One loop asparagine stands out at this site on S-adenosylmethionine sensor upstream of mTORC1, from Hexacorallia: amid largely nonpolar neighbours, it takes two backbone hydrogen bonds from our starting minibinder. Structures and outcomes here are all computed, with each effect judged by comparing predicted interfaces rather than by experiment.

Target: MADGERESTADTTHKKKKKKTTKKKPVTFTKPSIRKDEKLINKYHALKKLQEAVKKDSQLQSEKKAVKLNELNTKLEKLGGIDAYQEASRLGEKRYGGFNSAKWVLKQLKENGIHPDKDHKFRLLDVGALSCNYTKQKSWIDCTSIDLNPQNHMIMEADFLQIDCKASQYDIVVLSLVINFEGDPVKRGEMLKQCTKIIAKDGYLFVVLPLPCLMNSRFSSKELFLSMTQSLGFKRIAQHSSRRLYFVMFKNTGNVNFKSFPRKITRKGDGHNNFVIVL

Starting binder: MTEEELREFFDKVINRNVGLFGLSYEAQLIFLLEVLTDEQLQILKDSGFTPKEIVKIFLDVFDSFYEEEE

This is the structural model for those sequences.
């Protein structure tokens, strides 16, 4: 779903699944808490925002978007309508800056000898930024922040695959939670290839992925991902895992050793996602 | 349904739907509603939790994916 970030992978349609019951008093969702009186029309900016977010989903076709919007409105009514959306909006107002990989990125830069230099700024592209993560380092980092659907006017609206960018224009590129948002496996591969073009030799690529992309996918693994980036000349310098995220720093060696990475089963069974990068 | 069971329900949904990562809370709610089956939605309706509690728990489970391991 788009709203400052890319959406999930492509998926197959499916029908009904089994269900579970609750052990509490039989309390369901209240009947639609959207009051049917007309004053709710003036207060449903929240519902319109939900519909706009669905419309910006790049994975949906326009015809399918209209059907999906109707399904979402019906499901939202079952969850209590405007109250559910208002709670998400209220909690979102308290989310200071959201997830921010910059602390780890700055730590790794320092550990690798990339430090303040008043006569030289390092050119950094921050892809999928929710906020301007490097303003405190503006004396030595020249940061360009882009997102498909920015919520901050200081972030440029741009598609990473369509940016007008010269070869070797950046010393550092950060792809934080953007590869997983792209739904097309071939375009995910194009994102990595774009990095080989736009990152200067001996520059750095930072990637943050949900761990389930590598640890719970039918078609991917950490080993495959690292083999793929290595084939593109990206040497792993550092890595880190939080609870459910994988962080990795690569150096662009410029030494490409092309290999083909088609879709291949790595795990079987239920409960897996279908994340894959195709090169 | 207990709160722990509801959190496990959402953990499974999130692990299967990696495109949710990096979205605003509003977009995560919309995405959740798109990926839930009618049967899963009925489970939530019968859970004994209010809609606000369900949304809060979903977003809390999602935020735990960003926490550092000890």
């Amino acid at each position: 779903m788009a709203d400052g970030e890319r959406e999930s992978t492509a998926d197959t349609t499916h029908k009904k699944k089994k269900k579970k019951t609750t052990k509490k008093k039989p309390v369901t969702f209240t009947k639609p808490s959207i009051r049917k009186d007309e004053k709710l029309i003036n207060k449903y900016h929240a519902l319109k925002k939900l519909q706009e977010a669905v419309k910006k989903d790049s994975q949906l076709q326009s015809e399918k978007k209209a059907v999906k919007l109707n399904e979402l409105n019906t499901k939202l009514e079952k969850l209590g309508g405007i109250d559910a959306y208002q709670e998400a909006s209220r909690l979102g107002e308290k989310r200071y800056g959201g997830f921010n990989s910059a602390k780890w990125v700055l730590k790794q830069l320092k550990e690798n000898g990339i430090h303040p230099d008043k006569d030289h700024k390092f050119r950094l592209l921050d892809v999928g930024a929710l906020s301007c993560n490097y303003t405190k380092q503006k004396s030595w980092i020249d940061c360009t922040s882009i997102d498909l659907n920015p919520q901050n006017h200081m972030i440029m609206e741009a598609d990473f695959l369509q940016i007008d960018c010269k070869a070797s224009q950046y010393d550092i590129v950060v792809l934080s939670l953007v590869i997983n948002f792209e739904g097309d496996p071939v375009k995910r591969g194009e994102m990595l290839k774009q990095c080989t073009k736009i990152i200067a030799k001996d520059g750095y690529l930072f990637v943050v992925l949900p761990l389930p992309c590598l640890m719970n996918s039918r078609f991917s693994s950490k080993e495959l991902f690292l083999s793929m980036t290595q084939s593109l000349g990206f040497k792993r310098i550092a890595q880190h895992s939080s609870r459910r995220l994988y962080f990795v720093m690569f150096k662009n060696t410029g030494n490409v050793n092309f290999k083909s990475f088609p879709r291949k089963i790595t795990r079987k069974g239920d409960g897996h996602n279908n994340f894959v990068i195709v090169l | 349904m207990t709160e722990e069971e509801l959190r496990e329900f959402f953990d499974k949904v999130i692990n299967r739907n990696v495109g949710l990562f990096g979205l605003s809370y509003e977009a995560q709610l919309i995405f959740l509603l798109e990926v839930l089956t009618d049967e899963q939605l009925q489970i939530l309706k019968d859970s004994g939790f209010t809609p606000k509690e369900i949304v809060k728990i979903f977003l809390d489970v999602f935020d735990s994916f960003y926490e550092e391991e000890e």

That asparagine is the target's Asn180. The binder's first loop lies against it and the nearby Pro210 and Pro212, while its other helices cover the target's helical surface from Lys75 to Arg95. Each variant alters the current lead, initially the starting design. Replacements always refer to the binder.

## Variant 1

Asn15His/Phe21Ile/Gly22Tyr/Leu33Gln makes the modelled interaction much weaker. No reliable pose emerges, so the new contacts are unknown. The original Leu33 rests on the target's Lys75, Leu76 and Leu79, where polar glutamine may fit poorly, but any of the four changes could contribute.

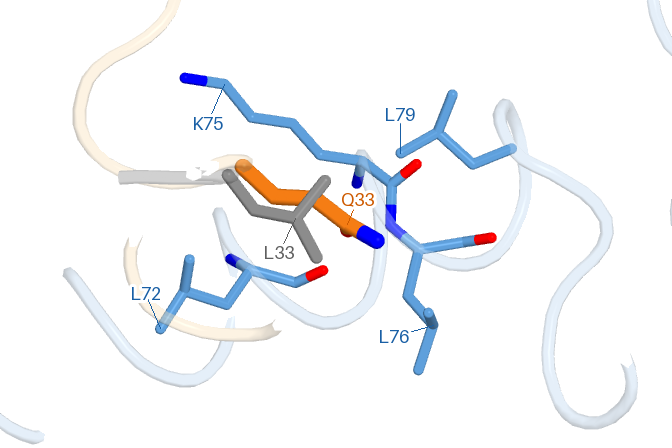
Leu33Gln laid onto the earlier pose near target Leu72, Lys75, Leu76 and Leu79, with the old side chain gray, the new one orange and target residues blue. Each close-up shows one of several predicted models, with close polar atoms joined by dashes; the text follows the consensus of the predictions, so the two can differ.

## Variant 2

With Phe21Met/Val35Leu/Leu36Pro/Glu69Ile, the modelled interaction gets weaker, and the pose is uncertain. In the lead, Phe21 covers the target's Pro210 and Leu245, and Leu36 makes a backbone hydrogen bond with target Lys75. Losing the ring could hurt, as could a proline that constrains the backbone.

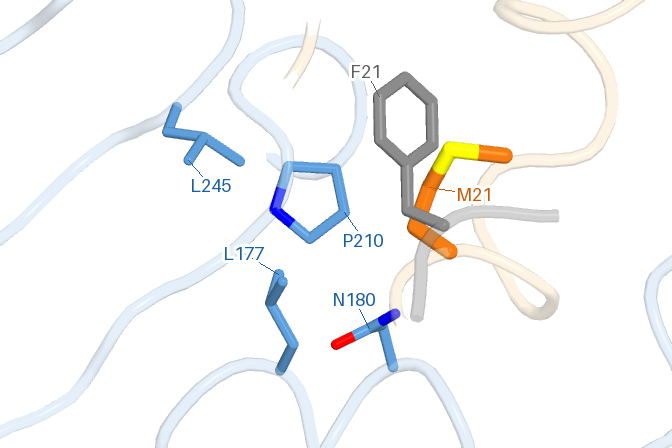
Phe21Met beside target Leu177, Asn180, Pro210 and Leu245.

## Variant 3

Val18Leu alone leaves the modelled interaction essentially unchanged. Leucine keeps the backbone bond to target Asn180 and the packing on Pro210, Pro212 and Cys213, but loses Phe275. The binder shifts, and its Asn15 trades a backbone bond to target Asn273 for bonds to Asn216 and Gly271. Either branched side chain seems acceptable here.

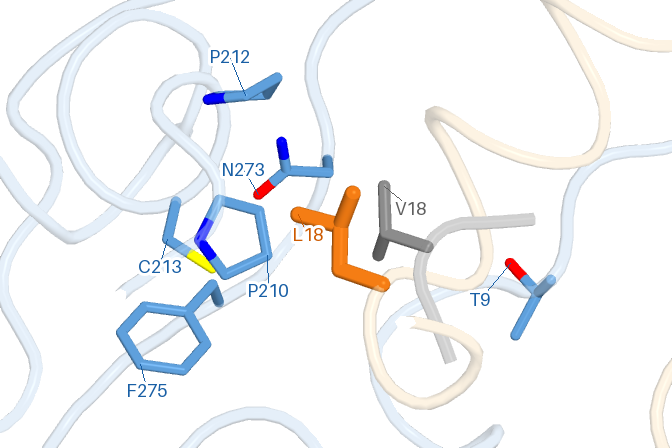
Val18Leu among target Pro210, Pro212, Cys213 and Phe275.

## Variant 4

Ser24Phe/Glu34Ser/Val35Gln/Phe49Leu also makes little difference to the modelled interaction. The new Phe24 reaches the target's Leu130 and Gln151, while position 34 exchanges a salt bridge with target Lys68 for contact with Lys75. Gains and losses may cancel, and the starting design remains the lead.

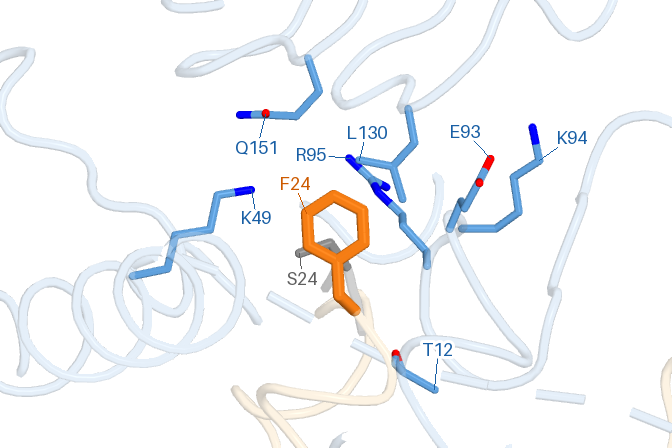
Ser24Phe with target Arg95, Leu130 and Gln151.

## Variant 5

The modelled interaction gets stronger with Val18Leu/Tyr25Phe/Lys45Val/Glu67Leu, and all four are carried forward. Phe25 keeps tyrosine's seat on the target's Ala88, Leu91 and Gly92, giving up Arg95. Val45 rests against target Lys78, plausibly removing a repulsion between lysines. Binder Asn15 now hydrogen-bonds to target Asn216, Gly271 and Asn273. Since Val18Leu was neutral alone, the gain probably needs at least one of the other replacements.

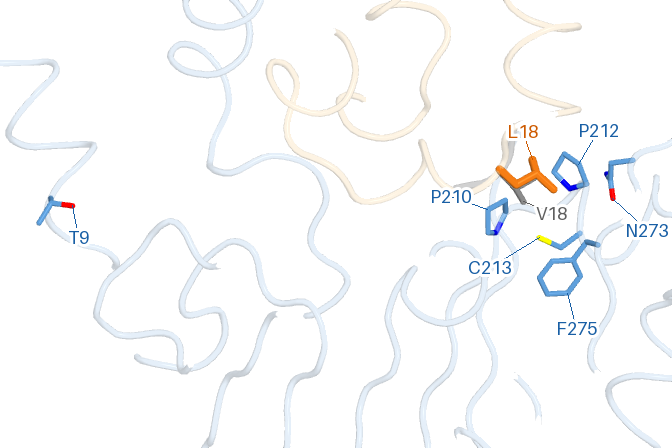
Val18Leu with target Pro210, Pro212, Cys213 and Asn273.

## Variant 6

Asp11Glu/Leu18Met/Glu26Ser/Ser64Glu weakens the modelled interaction sharply. Glu11 keeps aspartate's charge yet loses its salt bridge to target Arg244, suggesting that length matters. Ser26 drops the hydrogen bond to target Ser89. Met18 still fits against the target's prolines and Glu64 pairs with its Arg243, but these apparently cannot compensate.

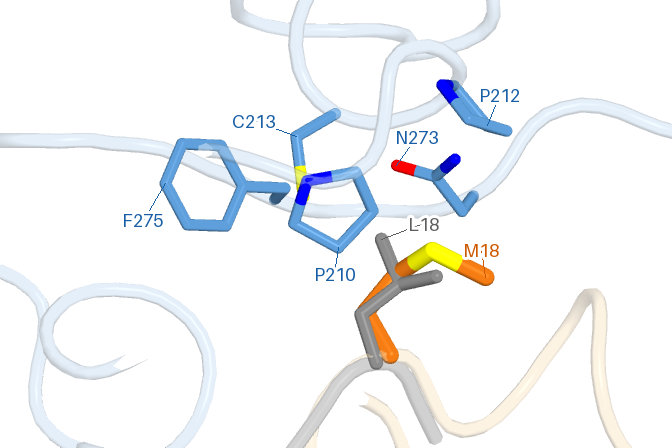
Leu18Met near target Pro210, Pro212 and Cys213.

## Variant 7

Phe25Leu/Ile30Val/Asp38Arg/Leu41Phe leaves the modelled interaction far weaker, without a trustworthy pose. Binder positions 25 and 30 both shrink, possibly loosening their fit on the target's Ala88 and Tyr85, respectively. Arg38 also puts positive charge where aspartate lay near target Lys75. These possibilities cannot be separated.

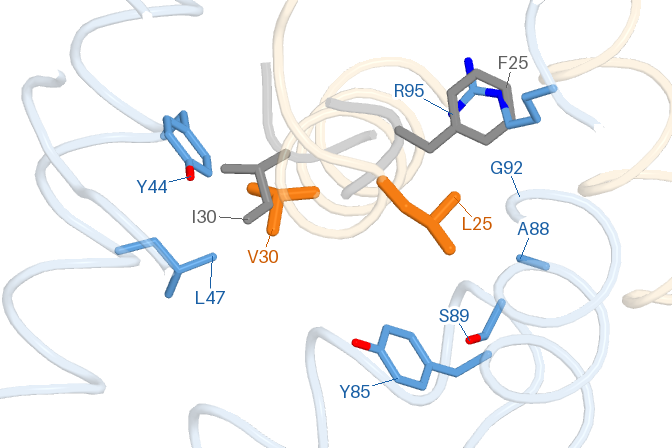
Phe25Leu and Ile30Val near target Tyr85, Ala88, Ser89 and Gly92.

## Variant 8

Under Asn15Asp/Leu18Val/Phe25Tyr/Ile30Lys, the modelled interaction gets weaker. Two replacements simply restore starting residues. Of the others, Asp15 retains bonds to the target's Asn216 and Asn273 but loses Gly271, perhaps because its carboxylate cannot donate a hydrogen bond. Lys30 abandons target Leu50 and Tyr85, a nonpolar patch likely better suited to isoleucine.

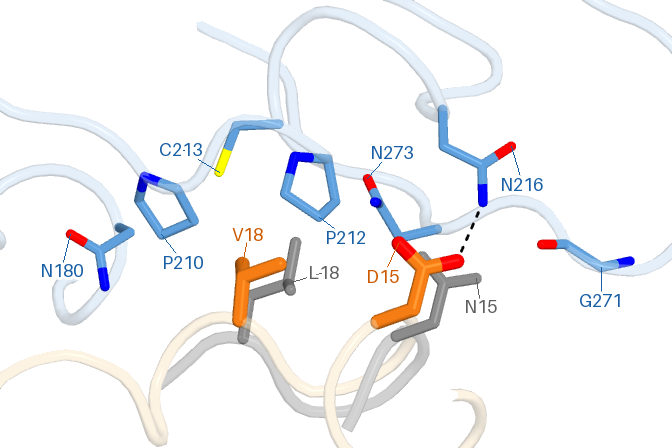
Leu18Val and Asn15Asp with target Asn180, Pro212, Asn216, Gly271 and Asn273.

## Variant 9

Arg16Tyr/Leu29Val/Leu33Trp/Asp63Glu weakens the modelled interaction. Tyr16 removes a positive charge near target Arg218, and Glu63 gains a salt bridge with target Arg95. The binder's second helix loses contacts, however: Val29 no longer reaches the target's Ala84, and Trp33 keeps only Leu76, surrendering Lys75 and Leu79. Tryptophan may be too bulky for this spot.

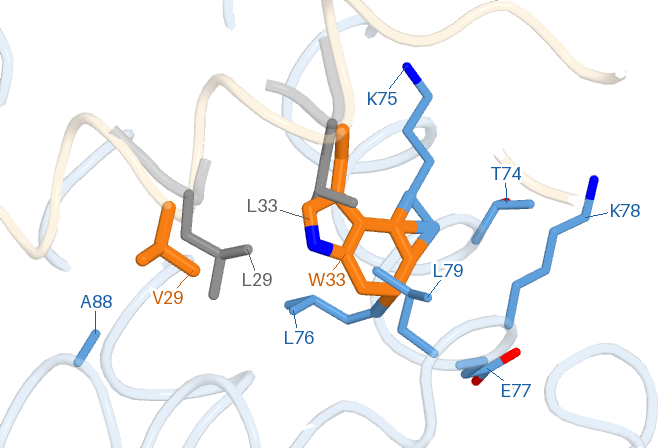
Leu33Trp and Leu29Val beside target Lys75, Leu76, Leu79 and Ala88.

## Variant 10

Phe21Ile/Leu33Val/Phe65Trp/Tyr66Phe strengthens the modelled interaction and becomes the current lead. Ile21 holds the target's Leu177, Pro210 and Asn180 but releases Arg244 and Leu245. Trp65 moves from target Arg95 onto Pro212 and Arg244, while Phe66 leaves Arg243 for Phe99, Leu177 and Leu245. The two rings may be using room freed by the smaller isoleucine.

Val33 sits on target Leu72, Lys75 and Leu76, and binder Asn15 loses its three hydrogen bonds. Phe21Ile also appeared in variant 1, a reminder that a group's result need not describe each member.

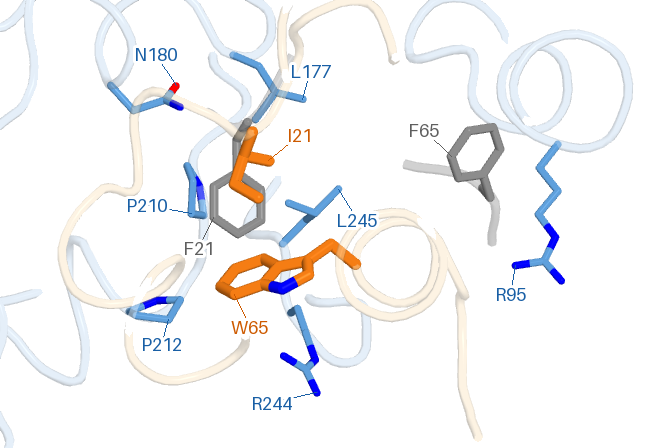
Phe21Ile and Phe65Trp among target Leu177, Pro210, Pro212, Arg244 and Leu245.

## Variant 11

With Phe62Met alone, the modelled interaction gets stronger, giving a new lead. Phenylalanine had no consistent target contact, and methionine only grazes target Tyr96, so direct packing hardly explains the gain. Binder Asn15 recovers its three hydrogen bonds, though Glu26 loses its bond to target Ser89. The flexible methionine may help indirectly by letting neighbouring residues settle.

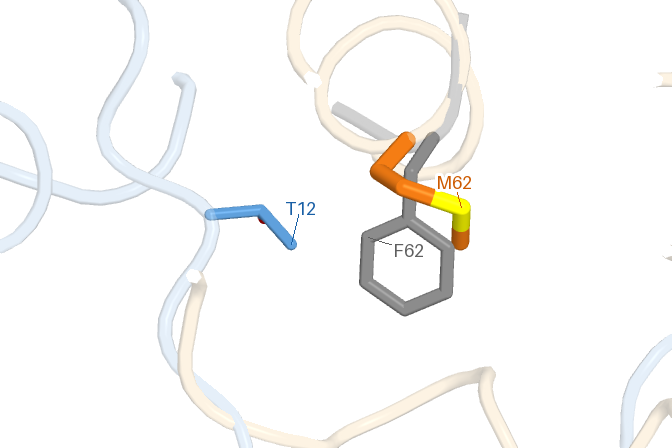
Phe62Met with target Thr12.

## Variant 12

Leu41Tyr/Leu59Asp/Asp60Gln/Glu70Tyr yields a weaker modelled interaction. Tyr41 loses the target's Leu79, while Asp59 leaves Ala88 for Leu91 and a salt bridge with Arg95. Tyr70 finds target Lys103, Trp104 and His240, but binder Leu29 and Ile30 shed contacts as the pose moves. The additions seem not to repay the lost nonpolar packing.

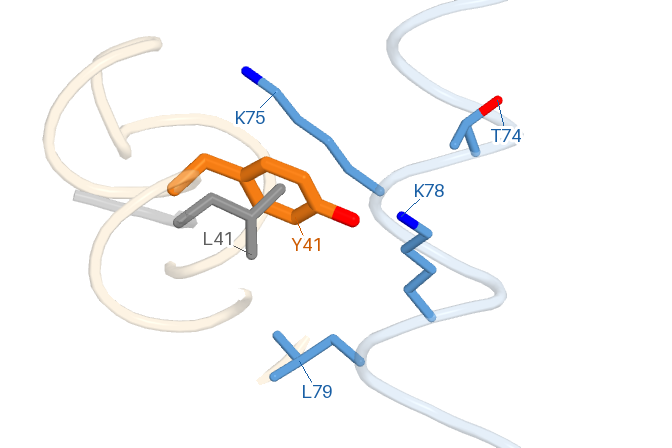
Leu41Tyr beside target Lys75, Lys78 and Leu79.

## Variant 13

The modelled interaction becomes much weaker with Ser24Ile/Glu26Asp/Ser64Ile/Glu68Arg. The shorter Asp26 stops packing on the target's Tyr85 and Ser89, making only a backbone bond to the latter. Arg68 loses glutamate's bonds to target His240 and Arg243, perhaps repelled by this arginine-rich stretch. Neither new isoleucine finds a steady partner, and binder Asn15's network disappears.

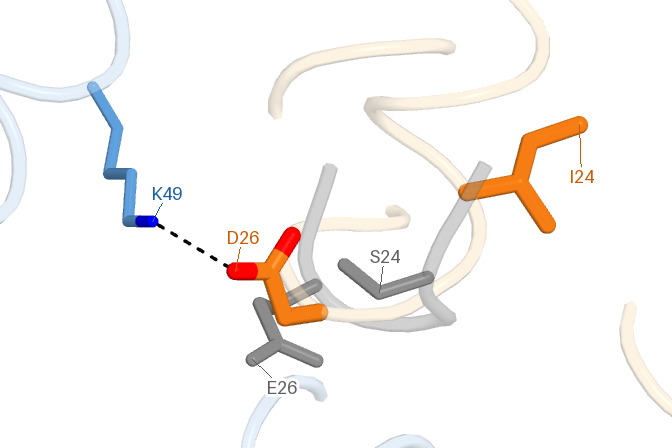
Glu26Asp and Ser24Ile near target Lys49, with the old binder laid onto the new pose.

## Variant 14

Glu34Lys/Leu41Arg/Met62Ser/Glu68Leu greatly weakens the modelled interaction. Arg41 brings positive charge close to the target's Lys75 and loses Lys78 and Leu79. Leu68 touches target Phe247 but forfeits the bonds to His240 and Arg243. Ser62 makes no lasting contact, and binder Asn15 again loses its bonds. Repulsion and lost anchoring probably both contribute.

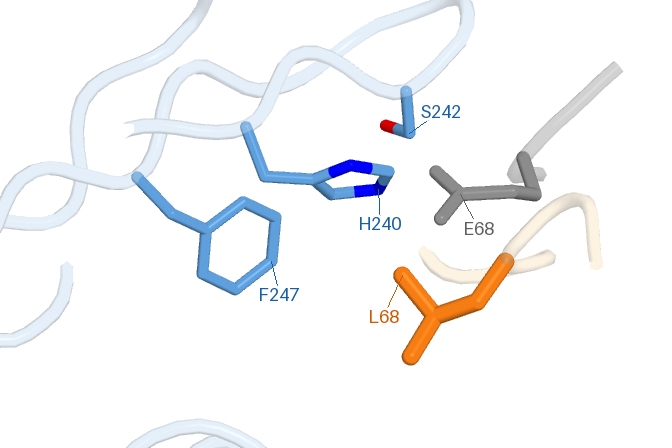
Glu68Leu with target His240, Ser242 and Phe247.

## What this target wants

The best design is variant 11, combining the replacements of variants 5 and 10 with Phe62Met. Its modelled interaction is far stronger than the starting design's, and its interface is confidently predicted.

Final binder: MTEEELREFFDKVINRNLGLIGLSFEAQLIFLVEVLTDEQLQILVDSGFTPKEIVKIFLDVMDSWFLEEE

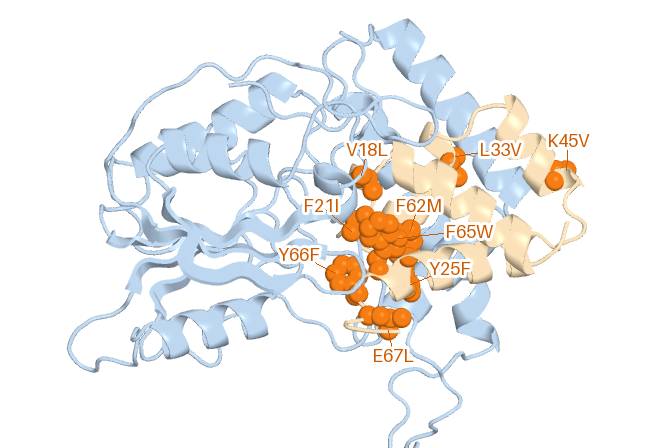
The final complex, with the target pale blue, the binder pale orange and side chains that differ from the start as orange spheres.

The predictions favor branched nonpolar residues at binder positions 18 and 21, packed on the target's proline patch while keeping backbone bonds to Asn180. Alongside Ile21, they favor aromatic rings at 65 and 66 to cover the target's Pro212, Arg244, Phe99 and Leu245. Against the target's helices, they favor phenylalanine at 25 and aliphatic side chains at 29, 30, 33, 41 and 45.

The preferred polar anchors are binder Asp11 opposite target Arg244, Asn15 among Asn216, Gly271 and Asn273, and Glu68 beside His240 and Arg243. Glu26 is worth keeping against target Tyr85 and Ser89. Methionine at 62, though barely in contact, is the only replacement predicted to help on its own.

Other preferences are less certain because the replacements came in groups. The predictions lean against positive charge near the target's Lys75 or Arg243, bulky rings at binder positions 33 and 41, and trading nonpolar packing for an extra salt bridge.